# Replacements in a nanobody designed against cytochrome c oxidase assembly factor 6 homolog

The target is the cytochrome c oxidase assembly factor 6 homolog from Endopterygota.

Target sequence: MKDFPDKHSRTACWDARDKYWECLDKYAPNFNRNNQSEKEPKECVELRKLFEKQCPSTWVKHFDRKRTYELFKIRMEKGFDPLEEQKNKGKM

Starting nanobody, numbered sequentially along the chain: EVQLLESGGGEVQPGGSLRLSCAASGFTFSDDFMSWYRQAPGKQREWVSIIADEDNTLYAESVKGRFTISRDNAKNTLYLQMSSLRAEDTAVYYCARIDTNDWDSVGRKGMKYWGQGTLVTVKP

All structures and binding outcomes here are computed predictions, not measurements.

## 1. Thr57 and Lys109

Taken together, isoleucine in place of Thr57 and serine in place of Lys109 in the binder appear neutral for predicted binding. Position 57, in CDR2, keeps its hydrogen bond to target Tyr69, which runs through the backbone and needs no threonine hydroxyl. Neither residue at CDR3 position 109 steadily touches the target. The starting design remains the parent.

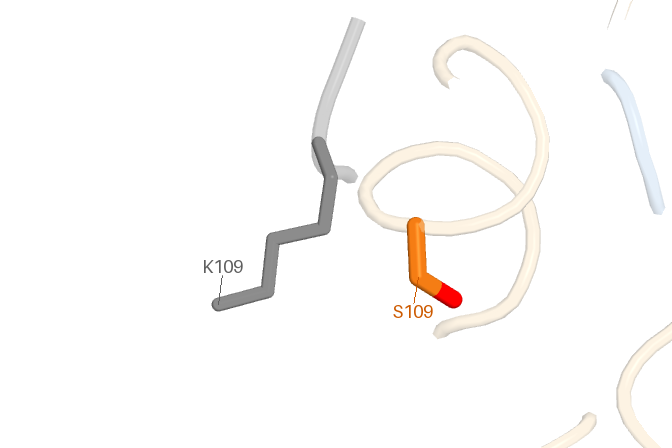
Serine in place of Lys109, with no target residue near enough to draw; close-ups show old side chains in gray, new ones in orange and target residues in blue. Each close-up shows one of several predicted models, with close polar atoms joined by dashes; the text follows the consensus of the predictions, so the two can differ.

## 2. Asp31 and Thr100

The variant with tyrosine in place of Asp31 and serine in place of Thr100 shows reduced predicted binding. In the parent, Asp31 of CDR1 makes a backbone hydrogen bond to target Arg65, while Thr100 of CDR3 packs against and hydrogen-bonds to target Asn34. The variant cannot be placed reliably on the target, so the cause is unresolved.

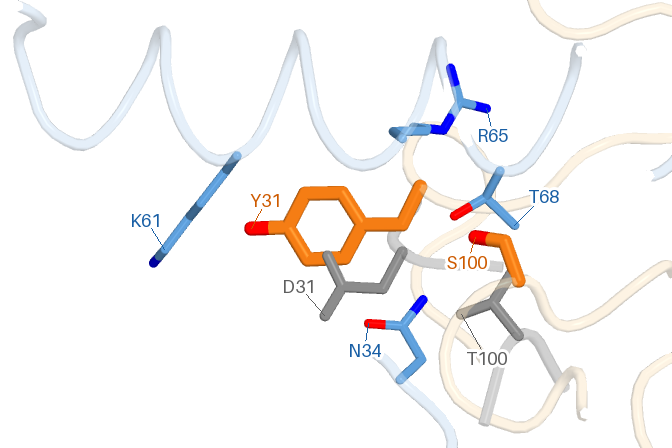
Tyrosine in place of Asp31 and serine in place of Thr100, with target Asn34, Lys61, Arg65 and Thr68.

## 3. Phe33 and Thr57

Introducing leucine in place of Phe33 and isoleucine in place of Thr57 lowers predicted affinity. The parent's Phe33 ring, in CDR1, lies against Arg65, Thr68 and Tyr69 on a target helix. No dependable binding arrangement emerges, leaving no contacts to explain the loss.

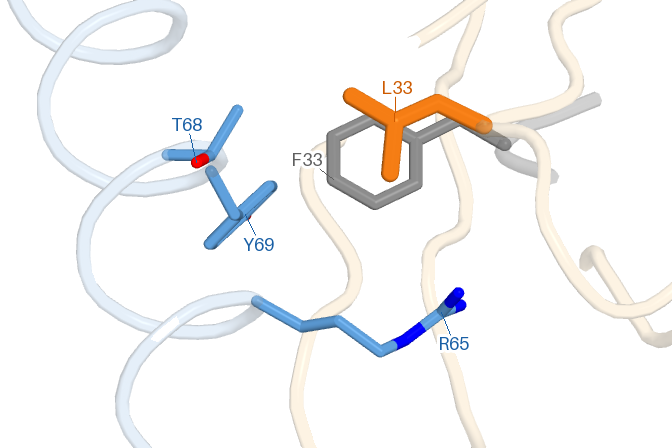
Leucine in place of Phe33, with target Arg65, Thr68 and Tyr69.

## 4. Thr57 and Gly107

With valine in place of Thr57 and tryptophan in place of Gly107, the binder is expected to bind about as tightly. Val57 retains the backbone bond to target Tyr69. Gly107 only grazes target Leu83, and the much larger tryptophan finds no lasting partner, while binder Trp103 loses contact with target Leu71. The parent is kept.

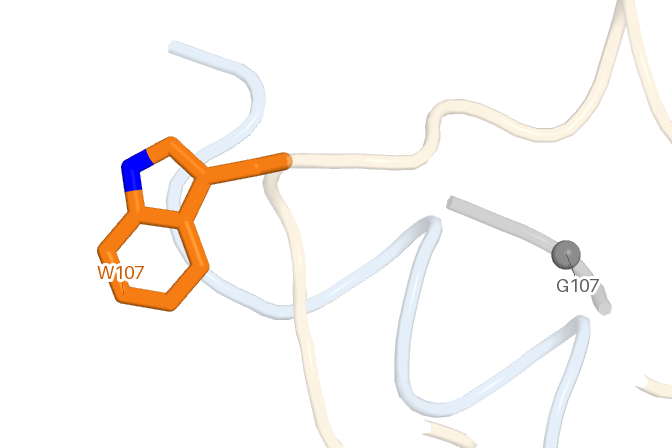
Tryptophan in place of Gly107, with the parent overlaid on the new pose and no target residue near enough to draw.

## 5. Thr100 and Trp103

It would seem that glutamine in place of Thr100 and alanine in place of Trp103 leave predicted affinity lower. The parent's Trp103, in CDR3, spans target Asn32, Thr68, Leu71, Phe72 and Arg75. Alanine's methyl group cannot cover that surface, a plausible cause, although the variant has no reliable pose and Gln100 may contribute.

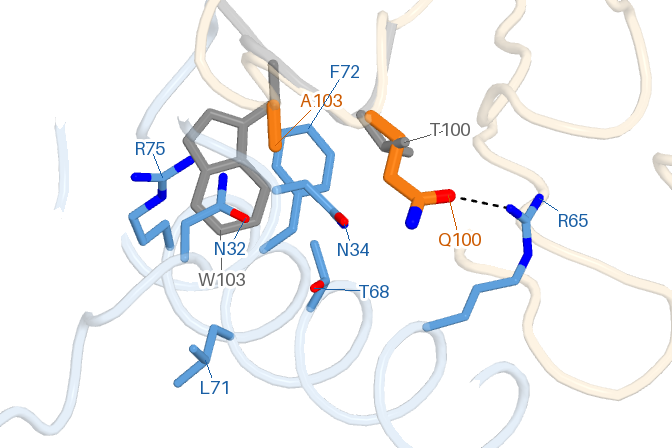
Glutamine in place of Thr100 and alanine in place of Trp103, with target Asn32, Asn34, Thr68, Leu71, Phe72 and Arg75.

## 6. Phe33 and Asn101

As a pair, tryptophan in place of Phe33 and serine in place of Asn101 appear neutral for modelled binding. The larger ring trades target Arg65 for Phe72, and Ser101 adds a backbone hydrogen bond to target Asn32. Binder Ile50 and Ile98 lose their packing against target Met76 and Phe72, respectively, which may offset the gains. Neither replacement is retained.

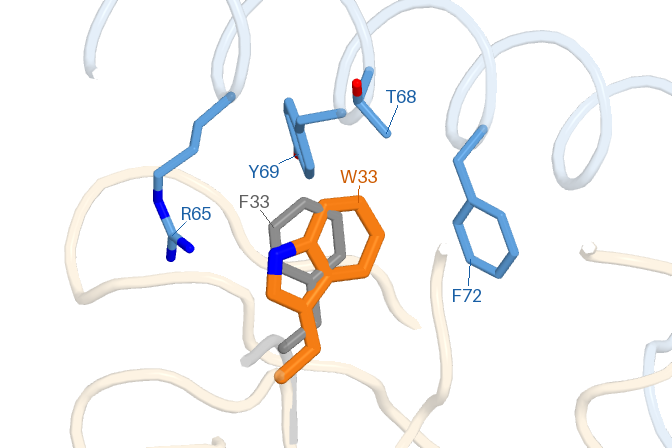
Tryptophan in place of Phe33, with target Arg65, Thr68, Tyr69 and Phe72.

## 7. Phe33 and Lys109

The variant with leucine in place of Phe33 and serine in place of Lys109 shows essentially unchanged predicted binding. Leu33 gives up target Arg65 but still offers a hydrophobic surface to target Thr68 and Tyr69. Both replacements of variant 3 are thus tolerated alongside Ser109, suggesting that their effects depend on context. The parent stays.

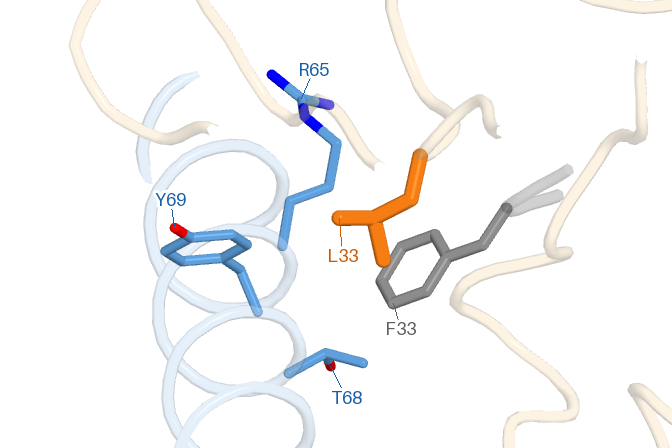
Leucine in place of Phe33, with target Arg65, Thr68 and Tyr69.

## 8. Ile50 and Thr57

Introducing tyrosine in place of both Ile50 and Thr57 lowers predicted affinity. Ile50, in CDR2, meets the hydrophobic target residues Phe72 and Met76. A bulkier ring with a polar tip may fit poorly there, but the variant's placement is uncertain and neither tyrosine is tested alone.

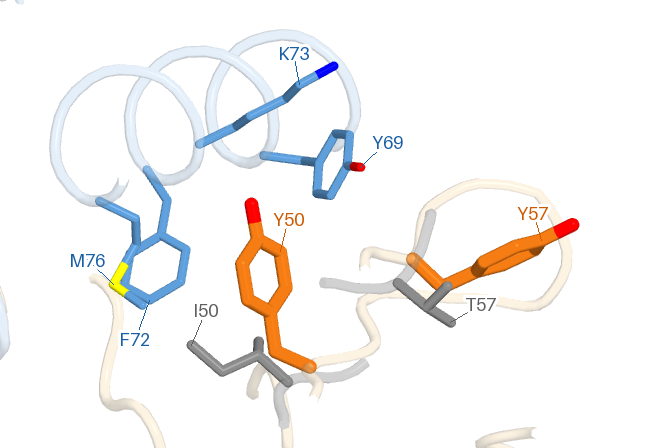
Tyrosine in place of Ile50 and Thr57, with target Tyr69, Phe72, Lys73 and Met76.

## 9. Thr100 and Asn101

With leucine in place of Thr100 and aspartate in place of Asn101, the binder is expected to bind about as tightly. Leu100 loses the hydrogen bond to target Asn34 but extends its packing to target Thr68. Asp101 merely brushes the target loop, while binder Asp31 gains a salt bridge with target Lys61. These changes may cancel, and the parent stands.

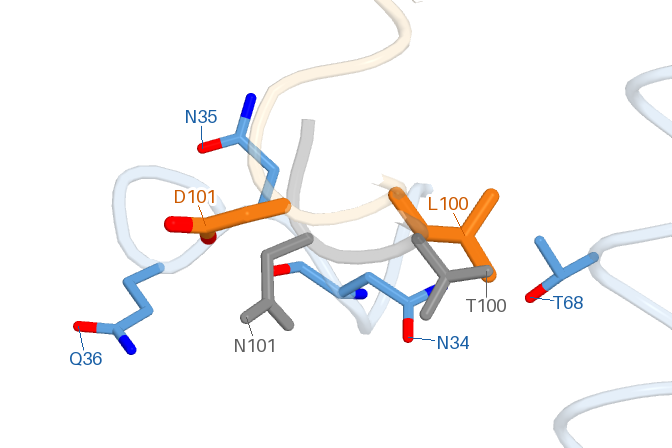
Leucine in place of Thr100 and aspartate in place of Asn101, with target Asn34, Asn35, Gln36 and Thr68.

## 10. Asp32 and Asn101

Isoleucine in place of Asp32 and serine in place of Asn101 seem to leave predicted affinity where it was. Either residue at binder position 32 only skims target Arg65. Ser101 adds a backbone hydrogen bond to target Asn35, while Phe33 loses contact with target Arg65. The parent is unchanged.

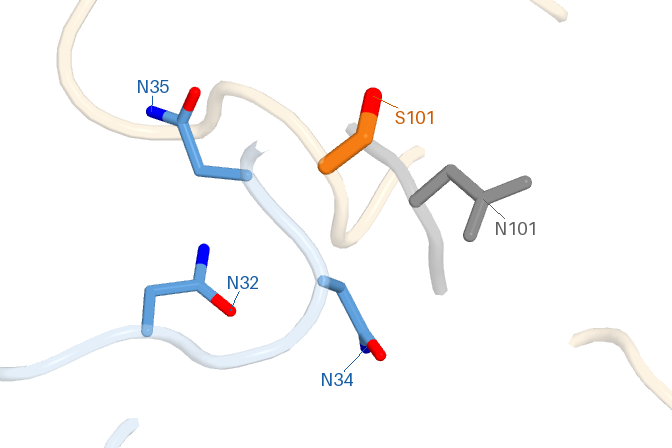
Serine in place of Asn101, with target Asn32, Asn34 and Asn35.

## 11. Thr100 and Asp102

Taken together, isoleucine in place of Thr100 and tyrosine in place of Asp102 appear to favor predicted binding. Ile100 still lies against target Asn34 but exchanges the hydrogen bond there for a backbone bond to target Asn32. The binder shifts, and Trp103 reaches target Phe80. Position 102 has no steady contact before or after, so any contribution is probably indirect. This variant becomes the parent.

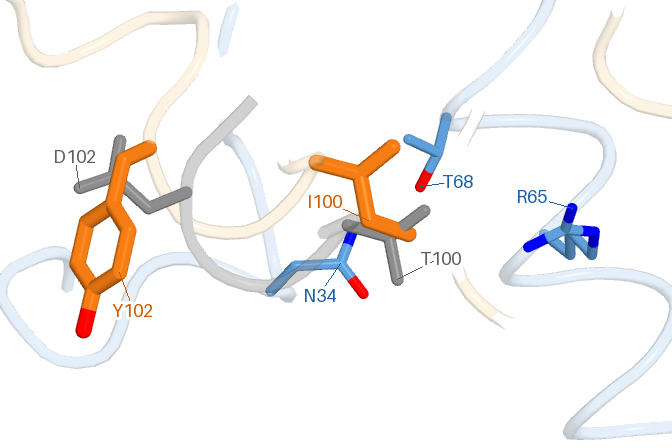
Isoleucine in place of Thr100 and tyrosine in place of Asp102, with target Asn34, Arg65 and Thr68.

## 12. Asp104 and Met111

The variant with asparagine in place of Asp104 and phenylalanine in place of Met111 shows improved predicted binding. Asp104, in CDR3, holds a negative charge near target Glu38. The neutral amide instead hydrogen-bonds to target Glu38, Asn32 and the Asn30 backbone. Relief of repulsion is a likely explanation, though Phe111 may help despite lacking steady target contact. Both replacements carry forward.

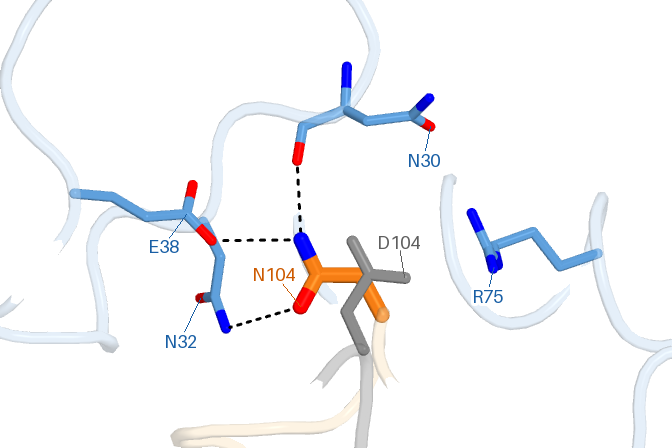
Asparagine in place of Asp104, with target Asn30, Asn32, Glu38 and Arg75.

## 13. Phe33 and Asn101

Introducing tryptophan in place of Phe33 and serine in place of Asn101 into this parent lowers predicted affinity. Phe33 now already reaches target Phe72, so tryptophan gives up target Arg65 without a new partner, perhaps explaining the difference from variant 6. Binder Ala52 also loses its backbone bond to that arginine. Ser101 trades a bond to target Asn35 for one to the target Asn34 backbone.

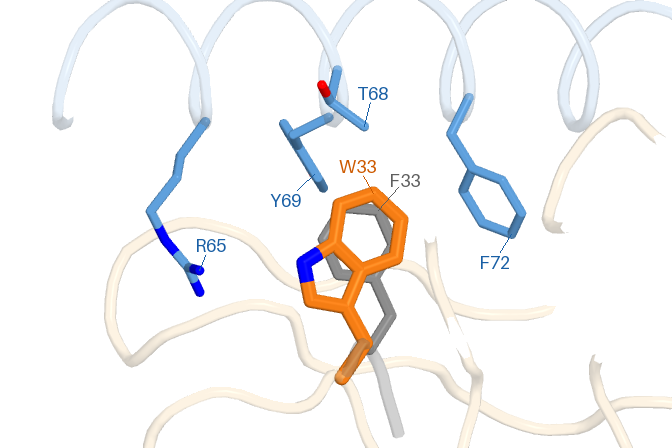
Tryptophan in place of Phe33, with target Arg65, Thr68, Tyr69 and Phe72.

## 14. Ala96 and Asn104

With asparagine in place of Ala96 and histidine in place of Asn104, the binder is expected to bind less tightly. Position 96 loses a marginal contact with target Leu83. In a shifted pose, His104 engages target Arg75 but no longer hydrogen-bonds to target Asn32 or Glu38. Those losses may outweigh gains elsewhere, including a salt bridge from Arg108 to target Glu85.

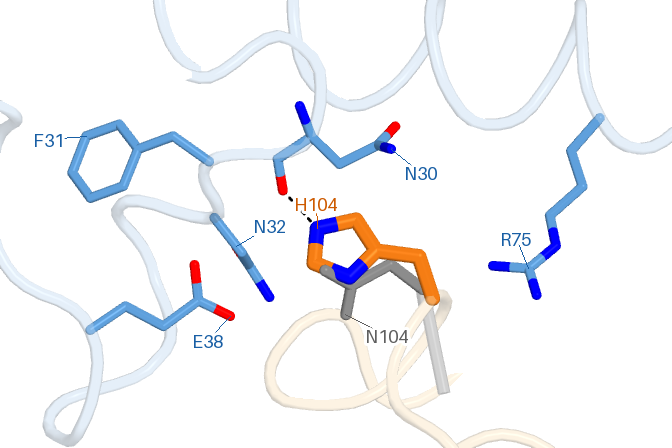
Histidine in place of Asn104, with target Asn30, Phe31, Asn32, Glu38 and Arg75.

## 15. Thr57 and Asn101

It would seem that phenylalanine in place of Thr57 and tyrosine in place of Asn101 leave predicted affinity lower. Phe57 preserves the backbone bond to target Tyr69. Tyr101 rests against target Asn34 but forfeits backbone bonds to target Asn32 and Asn35, suggesting that a large ring here suits this polar loop poorly.

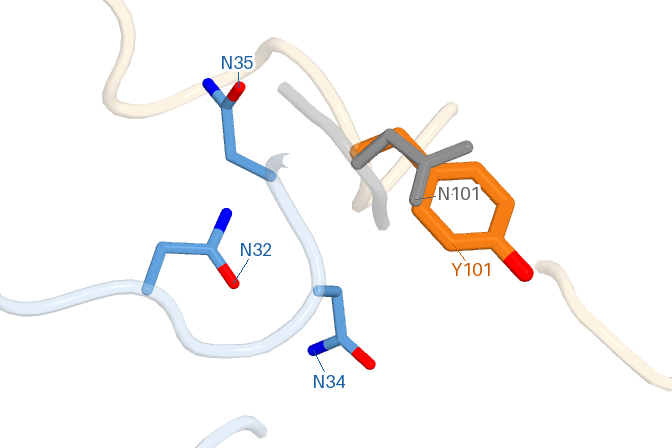
Tyrosine in place of Asn101, with target Asn32, Asn34 and Asn35.

## 16. Asn101 and Val106

Together, serine in place of Asn101 and proline in place of Val106 appear to favor predicted binding strongly. Ser101 bonds to target Asn32 and Asn34, as in variant 13. Val106 scarcely meets the target and Pro106 has no steady contact, but proline's restricted backbone may shape CDR3. As the binder repositions, Tyr37 and Arg108 gain contacts with target Pro82, and Trp103 leaves target Asn32 and adds a backbone bond to target Arg75. Neither replacement is isolated, and both enter the parent.

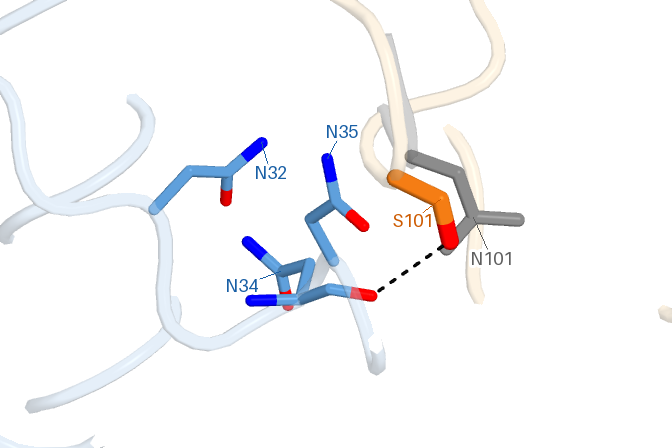
Serine in place of Asn101, with target Asn32, Asn34 and Asn35.

## 17. Ala52 and Trp103

The variant with glutamate in place of Ala52 and leucine in place of Trp103 shows greatly reduced predicted binding. Glu52 forms a salt bridge with target Arg65, but binder Asp53 loses its own, and backbone bonds from binder positions 32 and 52 to that arginine disappear. Leu103 retains packing against target Phe72 but not Thr68, Leu71 or Arg75. Either disruption could drive the decline.

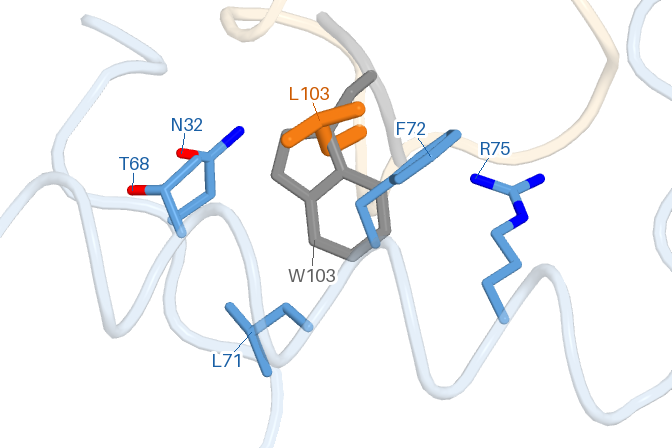
Leucine in place of Trp103, with target Asn32, Thr68, Leu71, Phe72 and Arg75.

## 18. Gly107 and Arg108

Introducing lysine in place of Gly107 and glutamate in place of Arg108 lowers predicted affinity. Arg108 lies along target Phe80, Pro82, Glu84 and Glu85 and hydrogen-bonds to the target backbone at Asp81 and Pro82. Glu108 loses nearly all of this, plausibly because it is shorter and repelled by the acidic segment. New contacts from Lys107 to target Glu85 apparently do not compensate.

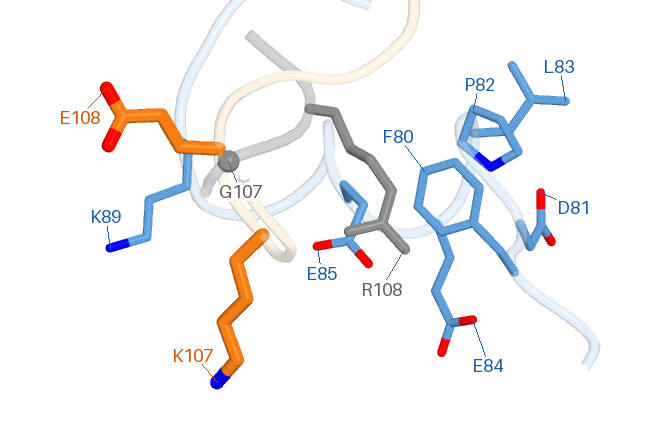
Lysine in place of Gly107 and glutamate in place of Arg108, with target Phe80 through Glu85.

## Final design and predicted preferences

Variant 16 is the best design, with far better predicted binding than the start. It carries Ile100, Ser101, Tyr102, Asn104, Pro106 and Phe111, all in CDR3.

Final sequence: EVQLLESGGGEVQPGGSLRLSCAASGFTFSDDFMSWYRQAPGKQREWVSIIADEDNTLYAESVKGRFTISRDNAKNTLYLQMSSLRAEDTAVYYCARIDISYWNSPGRKGFKYWGQGTLVTVKP

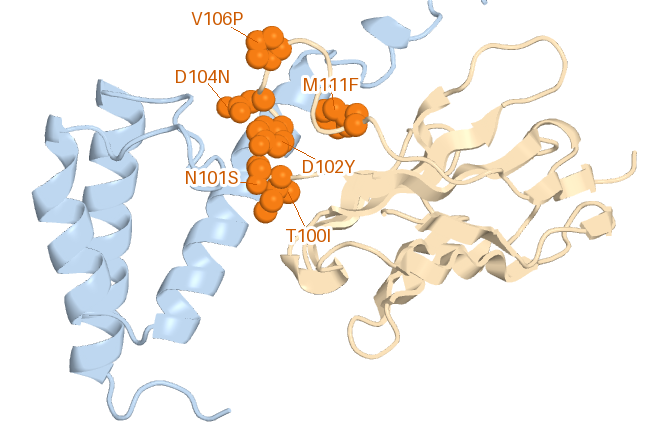
The final complex, with the target pale blue, the binder pale orange and side chains that differ from the start as orange spheres.

The predictions favor hydrophobic coverage of the target helix from Thr68 to Met76, supplied by the binder's aromatic Phe33, Trp47 and Trp103 and aliphatic Ile50, Leu58 and Ile98. Binder Tyr37, Arg45, Phe111 and Trp114 extend this packing to the target loop around Pro82 and Leu83. Target Arg65 is held by binder Asp53 and backbone bonds, an arrangement that small Ala52 appears to suit.

Against the target's asparagine-rich loop, the favored binder combines isoleucine at 100, a small polar residue at 101 and a neutral amide at 104. Arginine at 108 complements the target's acidic segment, and proline at 106 may support the CDR3 conformation.

Although every replacement is tested in a pair, the predictions argue against shrinking Trp103, placing acidic residues at 52, 104 or 108, or introducing bulky rings at 50, 101 or 104. They also suggest rechecking tolerated replacements whenever the parent changes.